Client: What chemical problem does this site on a MarR family transcriptional regulator from Enterobacterales pose for a nanobody?

The target is: MIYCKRVYESVSPEDGYRVLVDRLWPRGIKKTDLQYREWNKEVAPSNELRKWFHQNTDQFSAFIERYYQELNNNPQSWVALIEKAQQGNLTLLYSAKDAEHNQAQVLKAFIEENIQSLDK

The starting nanobody is: QVQLVESGGGLVQPGGSLRLSCAASGFVFGLYIMNWVRQPPGKGLEWVSAIRRFLGRQYYADSVEGRFTIIRDNDKKMVYLQMTSLKTEDTAVYYCARVRGPIRRGYLESVGPEGQGTQVTVSS

Modelled complex:
């Protein structure tokens, strides 16, 4: 299973492999206090896309489209995450306040579609 | 509250064409695989078509391939089914359906309706 969980939520045994998918370190959390196995900055949206979406929060459909293009162009950033998701639970940690309109949700959908491709 | 509202059905002669529409609301449309399923008279649901979240790859049941085209518009939160060369066996209530999560072999069997559907009747 692939989960999206805000970094401020409590840790659960069901979380499995916990990976931070923000490009910037979350505000208000010391690096020693966050329980995570990996900080994968390379899989996060580019700084350009992140800044654009910050100014265009009502355009989530366009954000999905642009982020998918970035992911397709950088398979090295997410191929290992597919392997983790096949081995057990994978939790994508994020700091954004909007639980439905954030990059972790898009990345979850992308990984899920790419697992299906590999299973053909 | 999730809503999928199907429309565009009707009575048509064999060989005719129809375009079905599905208006979606209450969920993040761009994160879902969208599908058409149908229920022929007196039968269970059968899967018709699917379209991936963004890359636009389309999938069809063998019985409709070459005759039907699935289209999605993420900005308008719409799914369409362009039907051509309609046959009497295409008579059914048509539903759009959404899927989230990994797609595997059972994906086609787990897709179910959430709306009222739209009736398509192909008869001479």
């Amino acid at each position: 299973m692939i989960y999206c969980k805000r970094v401020y939520e409590s840790v659960s045994p069901e979380d499995g492999y916990r990976v931070l998918v923000d490009r910037l370190w979350p505000r208000g959390i010391k690096k020693t206090d966050l329980q995570y196995r990996e900080w994968n900055k390379e899989v996060a949206p580019s700084n350009e896309l992140r800044k654009w979406f910050h100014q265009n929060t009502d355009q989530f459909s366009a954000f999905i489209e642009r982020y998918y293009q970035e992911l397709n162009n950088n398979p090295q950033s997410w191929v290992a995450l597919i392997e983790k998701a096949q081995q057990g639970n994978l939790t994508l940690l994020y700091s954004a306040k909007d639980a439905e309109h954030n990059q972790a949700q898009v990345l979850k959908a992308f990984i899920e579609e790419n697992i299906q491709s590999l299973d053909k | 509250q999730v809503q999928l509202v199907e429309s565009g059905g009707g009575l048509v002669q064999p060989g005719g064409s129809l375009r079905l529409s599905c208006a979606a609301s209450g969920f993040v449309f761009g994160l879902y695989i969208m599908n058409w399923v149908r229920q022929p008279p007196g039968k269970g649901l059968e899967w018709v078509s699917a379209i991936r979240r963004f890359l636009g790859r389309q999938y069809y049941a063998d019985s409709v391939e070459g005759r039907f085209t699935i289209i999605r518009d993420n900005d308008k939160k719409m799914v369409y089914l362009q039907m051509t060369s309609l046959k009497t066996e295409d008579t059914a209530v048509y539903y759009c359906a959404r899927v989230r999560g990994p797609i595997r072999r059972g994906y086609l069997e787990s897709v179910g309706p959430e709306g009222q559907g739209t009736q398509v009747t192909v008869s001479s």

Consultant: The site mixes greasy helical side chains with glutamates, beside a largely polar tail. A binder must cover nonpolar surface while compensating the polar groups it removes from water. All structures and binding effects here are computed, not measured. Numbering runs sequentially along each chain, without an antibody scheme.

Client: Take R53G/L55T. Binder R53 forms salt bridges with target E112 and E113 and rests on A109, while L55 grazes target N72. Is this variant predicted to bind better or worse than the start?

Consultant: Far worse, by prediction, with no reliable placement on the target. Losing the salt bridges is a plausible cause, though the two substitutions are not separated. The start remains the working design.

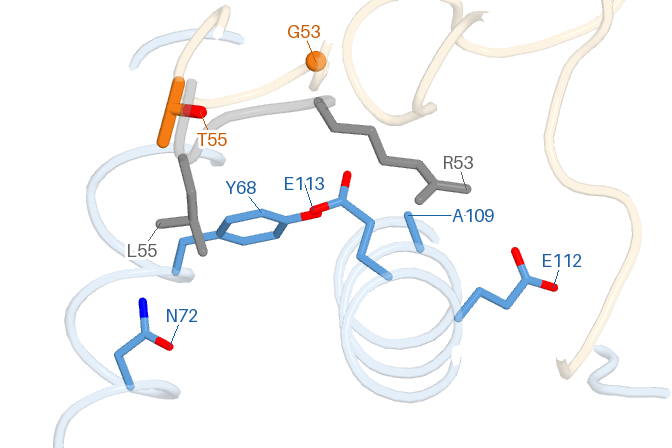
R53G/L55T near target N72, A109, E112 and E113, with old side chains gray, new ones orange and target residues blue. Each close-up shows one of several predicted models, with close polar atoms joined by dashes; the text counts only contacts that most of the models share.

Client: Is it expected to be a worse binder after V28F/L55E/R100L? V28 lies against target F60 and H101, L55 brushes N72, and R100 hydrogen-bonds to target Q105 near the like-charged K108.

Consultant: Yes, it is predicted to bind far worse. The complex is too uncertain to read contacts from, so no single substitution can be blamed.

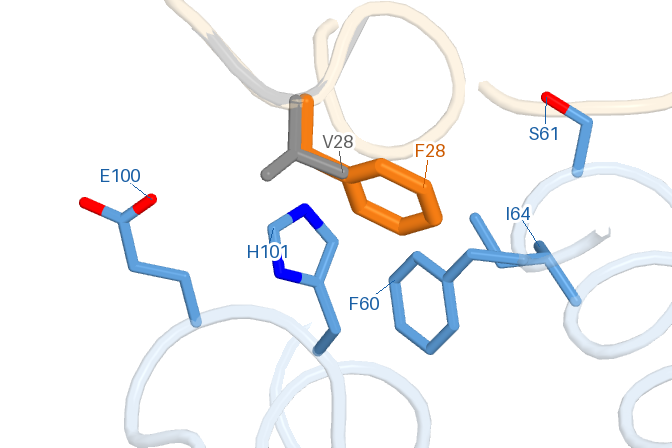
V28F, overlaid on the earlier pose, near target F60, I64 and H101.

Client: Binder G101 skims target E112, and P102 rests against it. Does G101H/P102H weaken predicted binding?

Consultant: Yes, the prediction says it does, and gives no dependable pose. Glycine and proline both have unusual backbone preferences, so replacing them may reshape this loop.

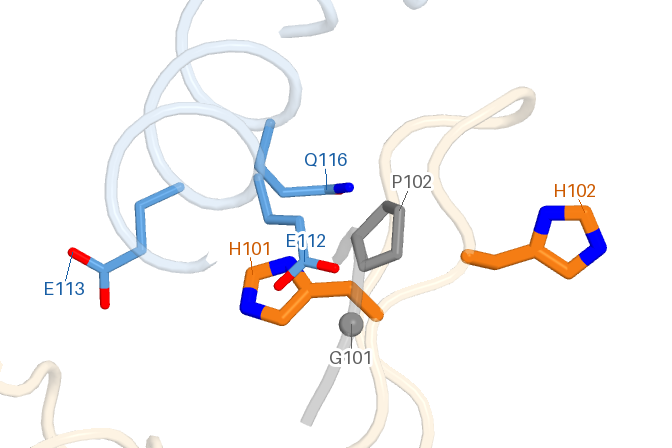
G101H/P102H, overlaid on the earlier pose, near target E112, E113 and Q116.

Client: R53Y/R104L replaces the arginine bridging target E112 and E113, and another at the edge of target Q116. Would it be expected to bind better or worse?

Consultant: Worse than the working design, as modelled, and its placement is uncertain. Tyrosine offers bulk but no positive charge, which the glutamate pair probably favors.

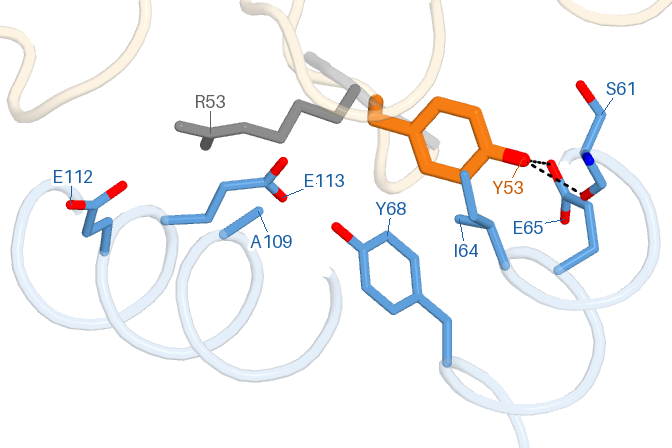
R53Y with target Y68, A109, E112 and E113.

Client: Is modelled binding poorer after I33T/G101K? The old residues only brush target E113 and E112, respectively.

Consultant: Yes, predicted binding is far poorer, with no trustworthy complex. A lysine near a glutamate sounds attractive, but position 101 may lack room for it, or I33 may support the binder's loops.

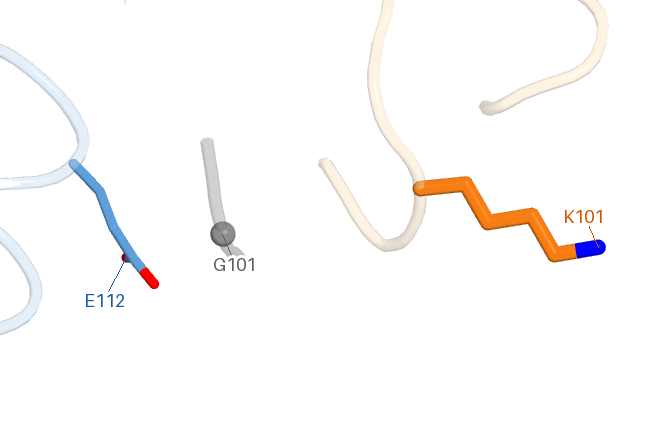
G101K, overlaid on the earlier pose, beside target E112.

Client: Binder R57 sits near the like-charged target K120, and P102 leans on target E112. Does R57K/P102V weaken computed binding?

Consultant: No, it is predicted to strengthen it, and this becomes the working design. V102 reaches target I115 and Q116 as well as E112, while K57 has no steady partner. Elsewhere, binder R100 adds a hydrogen bond to the target Q105 backbone, and D75 nears the like-charged target E65. Broader packing and less repulsion from K120 could both contribute.

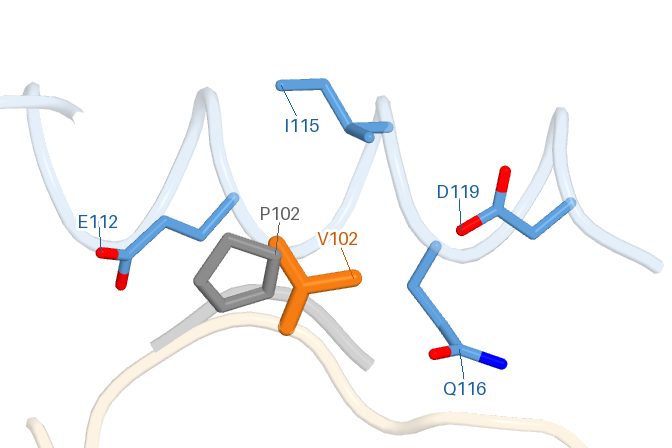
P102V among target E112, I115, Q116 and D119.

Client: Is G30K/R100Y predicted to bind better or worse than that? G30 grazes target I64, and R100 has those hydrogen bonds to Q105.

Consultant: Far worse in the prediction, which settles on no clear pose. Crowding at either position is conceivable, but there are no contacts to confirm it.

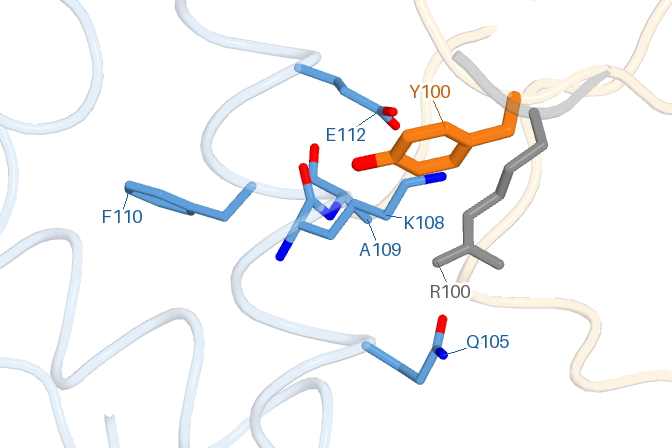
R100Y, overlaid on the earlier pose, near target Q105, K108 and E112.

Client: Binder R52 lies on target E113 and hydrogen-bonds to its backbone, Y59 skims target Q116 and K120, and I103 rests on Q116. Is R52T/Y59T/I103S modelled as a worse binder?

Consultant: Yes, it is expected to bind worse. T52 still hydrogen-bonds to E113, and binder V28 gains target E100, but T59 only grazes K120 and S103 hardly reaches Q116. The smaller side chains probably give up useful packing.

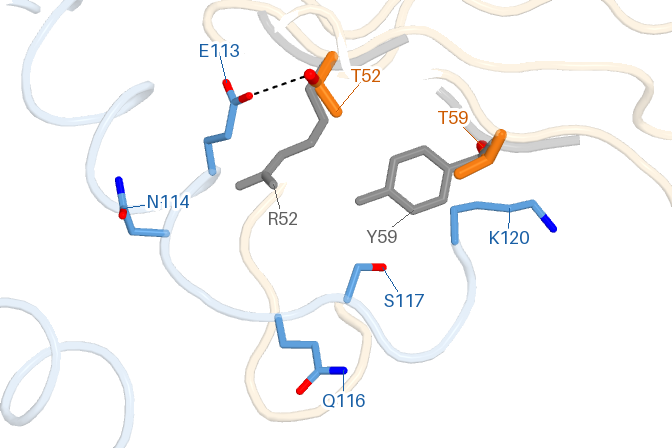
R52T/Y59T near target E113, Q116 and K120.

Client: Is I33T/R53P/G101A expected to weaken binding? I33 brushes target E113, R53 pairs with both glutamates, and the G101 backbone now hydrogen-bonds to target E112.

Consultant: Yes, greatly, according to the prediction, and no credible pose emerges. Proline removes both the charge and the backbone NH at 53, a likely cost, though the other substitutions may share the blame.

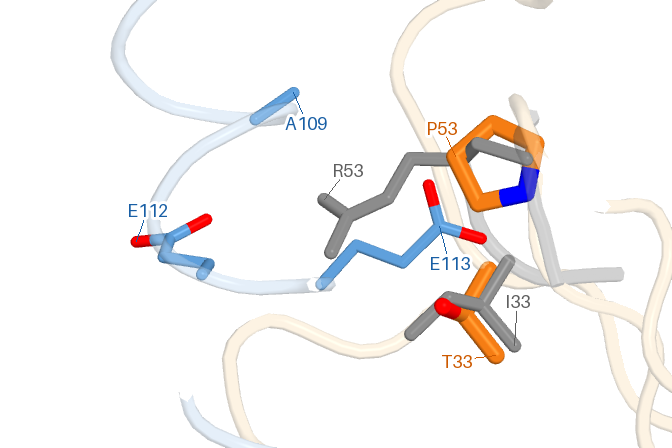
I33T/R53P near target A109, E112 and E113.

Client: Binder F54 sits on target I64 and Y68, Y59 skims the target's tail, and G106 has no stable contact. Would F54Y/Y59Q/G106S be predicted to bind better or worse?

Consultant: Worse, as computed. Y54 keeps Y68 but trades I64 for target E65, neither Q59 nor S106 engages, and the binder's R53 backbone loses its hydrogen bond to E113. The added hydroxyl may draw the ring away from nonpolar surface.

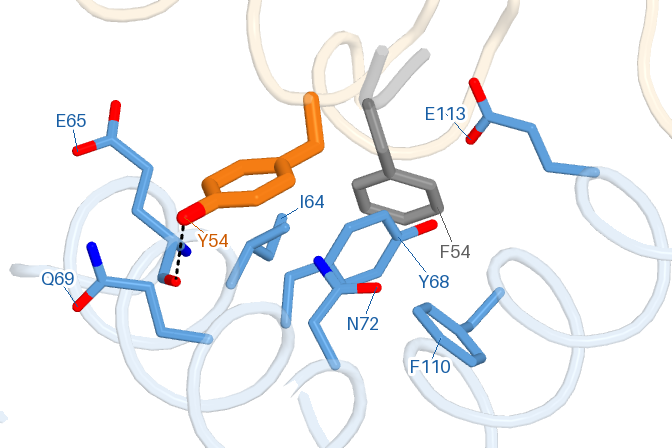
F54Y among target I64, E65, Y68 and F110.

Client: Is it predicted to be a worse binder after F54T/R105I? That replaces the same ring on I64 and Y68, plus an arginine just reaching target D119.

Consultant: Yes, modelled binding is worse. T54 retains only Y68, I105 grazes target Q116, and binder R53 loses its packing and backbone hydrogen bond with E113. Threonine seems too small to stand in for the ring.

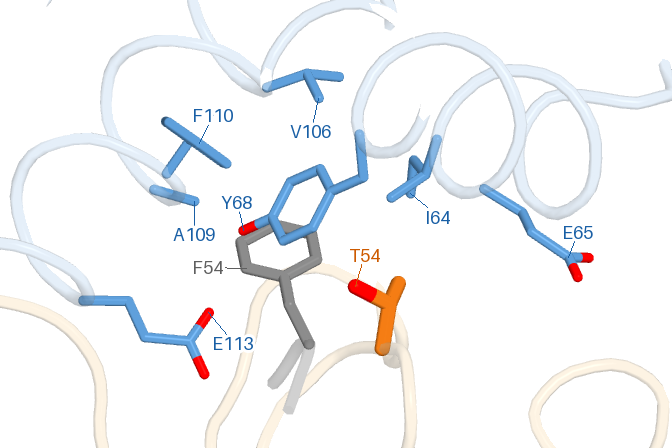
F54T near target I64, Y68, F110 and E113.

Client: Binder L55 now rests on target Y68, R100 bonds to target Q105 near K108, and G112 has no steady partner. Does L55N/R100S/G112D weaken modelled binding?

Consultant: No, predicted binding strengthens, and all three are carried forward. N55 only brushes target Y68 and E113, S100 brushes target E112, and binder D112 stays unengaged. However, binder L31 gains target A109, and Y59 gains target D119. Removing a bulky cation near K108 may let the binder settle, outweighing the lost hydrogen bonds, though that substitution is not isolated.

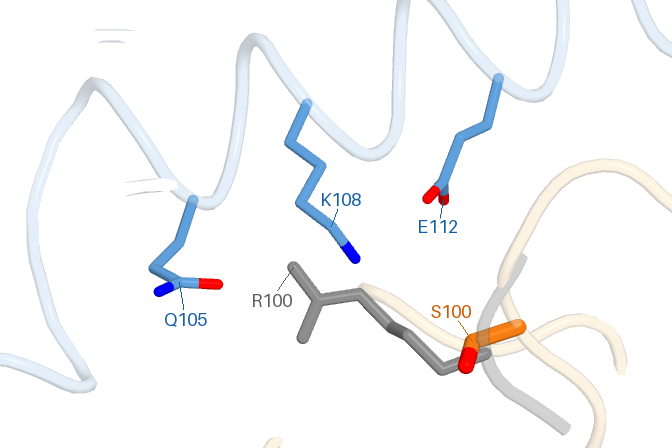
R100S near target Q105, K108 and E112.

Client: Is L31T/R52Y/G101H expected to bind better or worse? L31 nestles among target I64, Q105, V106 and A109, R52 bonds to the backbone of target E113 and Q116, and G101 bonds to E112.

Consultant: Far worse than the working design, by prediction, with its position unresolved. Three engaged residues change together, and any could be responsible.

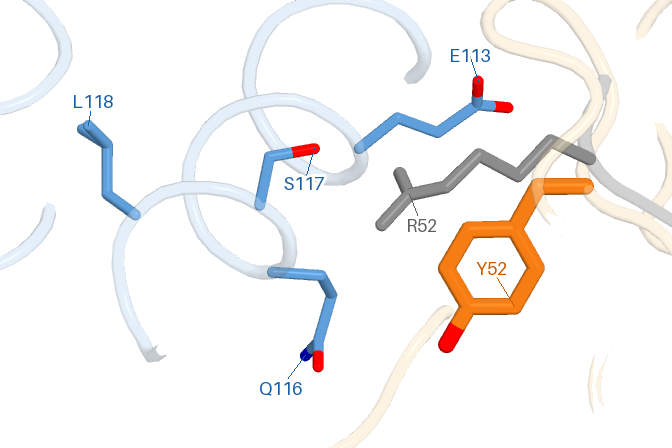
R52Y near target E113, Q116, S117 and L118.

Client: Binder V102 touches target E112, I115 and Q116. Is predicted binding worse after V102L alone?

Consultant: Yes, it is computed to be worse. Leucine keeps E112 and I115 but loses Q116. Both side chains are nonpolar, so valine's compact, beta-branched shape probably fits better.

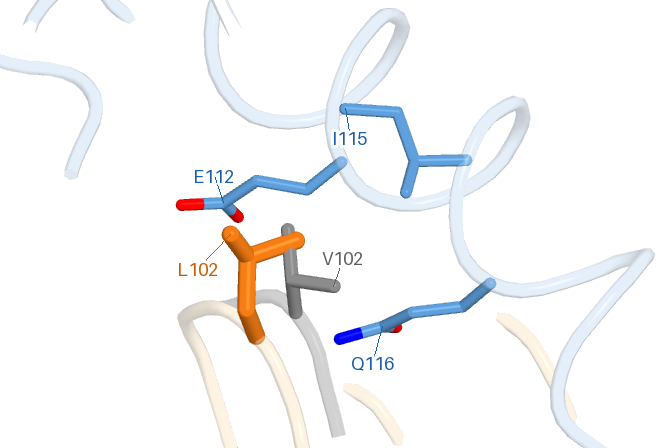
V102L against target E112, I115 and Q116.

Client: The neighboring binder residue, I103, lies against target Q116. Does I103V weaken computed binding?

Consultant: No, it strengthens predicted binding and joins the working design. V103 makes a backbone hydrogen bond to target S117 and rests on target L118, which binder L108 now also contacts. Shedding one carbon apparently lets the loop lie closer along the tail.

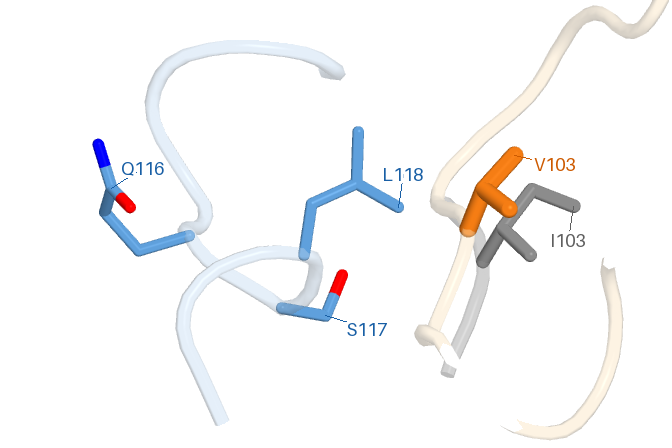
I103V beside target Q116, S117 and L118.

Client: Would L31F/F54Y/R105L be expected to bind better or worse? L31 keeps its four neighbors, F54 now contacts target I64, Y68, V106, A109, F110 and E113, and R105 skims the target's tail.

Consultant: Far worse, the prediction says, with no convincing pose. L31 and F54 are already closely surrounded, so enlarging them may overfill the available space.

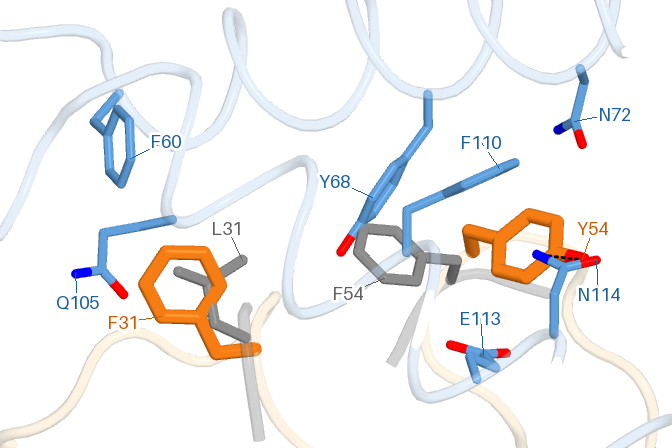
L31F/F54Y with target F60, Y68, Q105 and F110.

Client: L31F/F54M/Y59F changes those same two helix contacts, plus Y59, which lies on target L118 and hydrogen-bonds to D119. Is this predicted to be a worse binder?

Consultant: Yes, it is expected to bind far worse, and the geometry is unreliable. L31F is common to this design and the previous one, but replacing the ring at 54 or losing the hydroxyl at 59 could also matter.

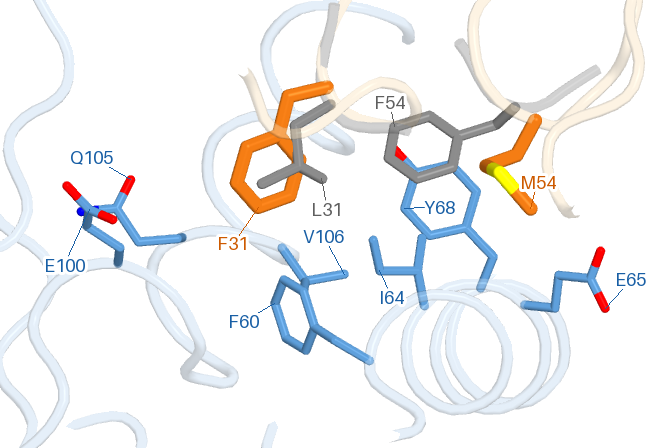
L31F/F54M with target F60, I64, Y68 and V106.

Client: Binder R52 contacts target E113, bonding to its backbone, and forms a salt bridge with D119. Binder Y107 and V111 have no lasting contacts. Does R52N/Y107R/V111I weaken modelled binding?

Consultant: No, it is predicted to strengthen it, and all three stay. N52 rests on E113 and hydrogen-bonds to target Q116, while R107 and I111 remain unengaged. Binder N55 gains a backbone hydrogen bond to E113, although R53's packing there and V103's bond to S117 are less evident. A short amide may suit position 52, but these mixed changes do not clearly explain the gain.

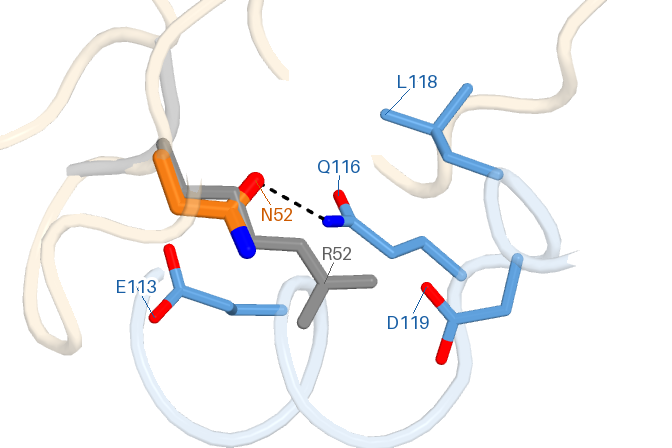
R52N near target E113, Q116, L118 and D119.

Client: Which design comes out best overall?

Consultant: That one, carrying R52N/L55N/R57K/R100S/P102V/I103V/Y107R/V111I/G112D. It is predicted to bind far better than the start, with a confidently modelled interface.

Its sequence is: QVQLVESGGGLVQPGGSLRLSCAASGFVFGLYIMNWVRQPPGKGLEWVSAINRFNGKQYYADSVEGRFTIIRDNDKKMVYLQMTSLKTEDTAVYYCARVSGVVRRGRLESIDPEGQGTQVTVSS

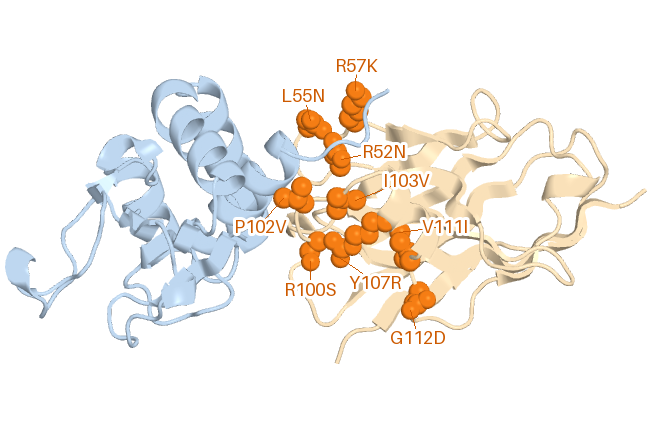
The whole final complex, with the target pale blue, the binder pale orange and side chains that differ from the start as orange spheres.

Client: So what does this target want from a binder?

Consultant: The predictions favor a nonpolar core with a polar rim. Binder L31 and F54 cover the helical patch around target I64, V106 and A109, with V28 on target F60. Beside them, R53 pairs with target E112 and E113, which also take hydrogen bonds from the binder backbone at 53 to 55 and 101.

Toward the tail, they favor compact valines at binder 102 and 103, against target I115 and L118. These are the only preferences supported by single substitutions. Binder Y59 and L108 also cover L118, while K57 ends up in a salt bridge with target D119. Small polar residues at 52, 55 and 100 accompany predicted gains.

The predictions argue against removing the charge at 53, replacing L31, F54 or G101, or putting leucine or tyrosine at 100, although all those warnings come from combined substitutions. At 102 and 103, avoid extra bulk: leucine at the first and isoleucine at the second are each predicted to bind worse than valine.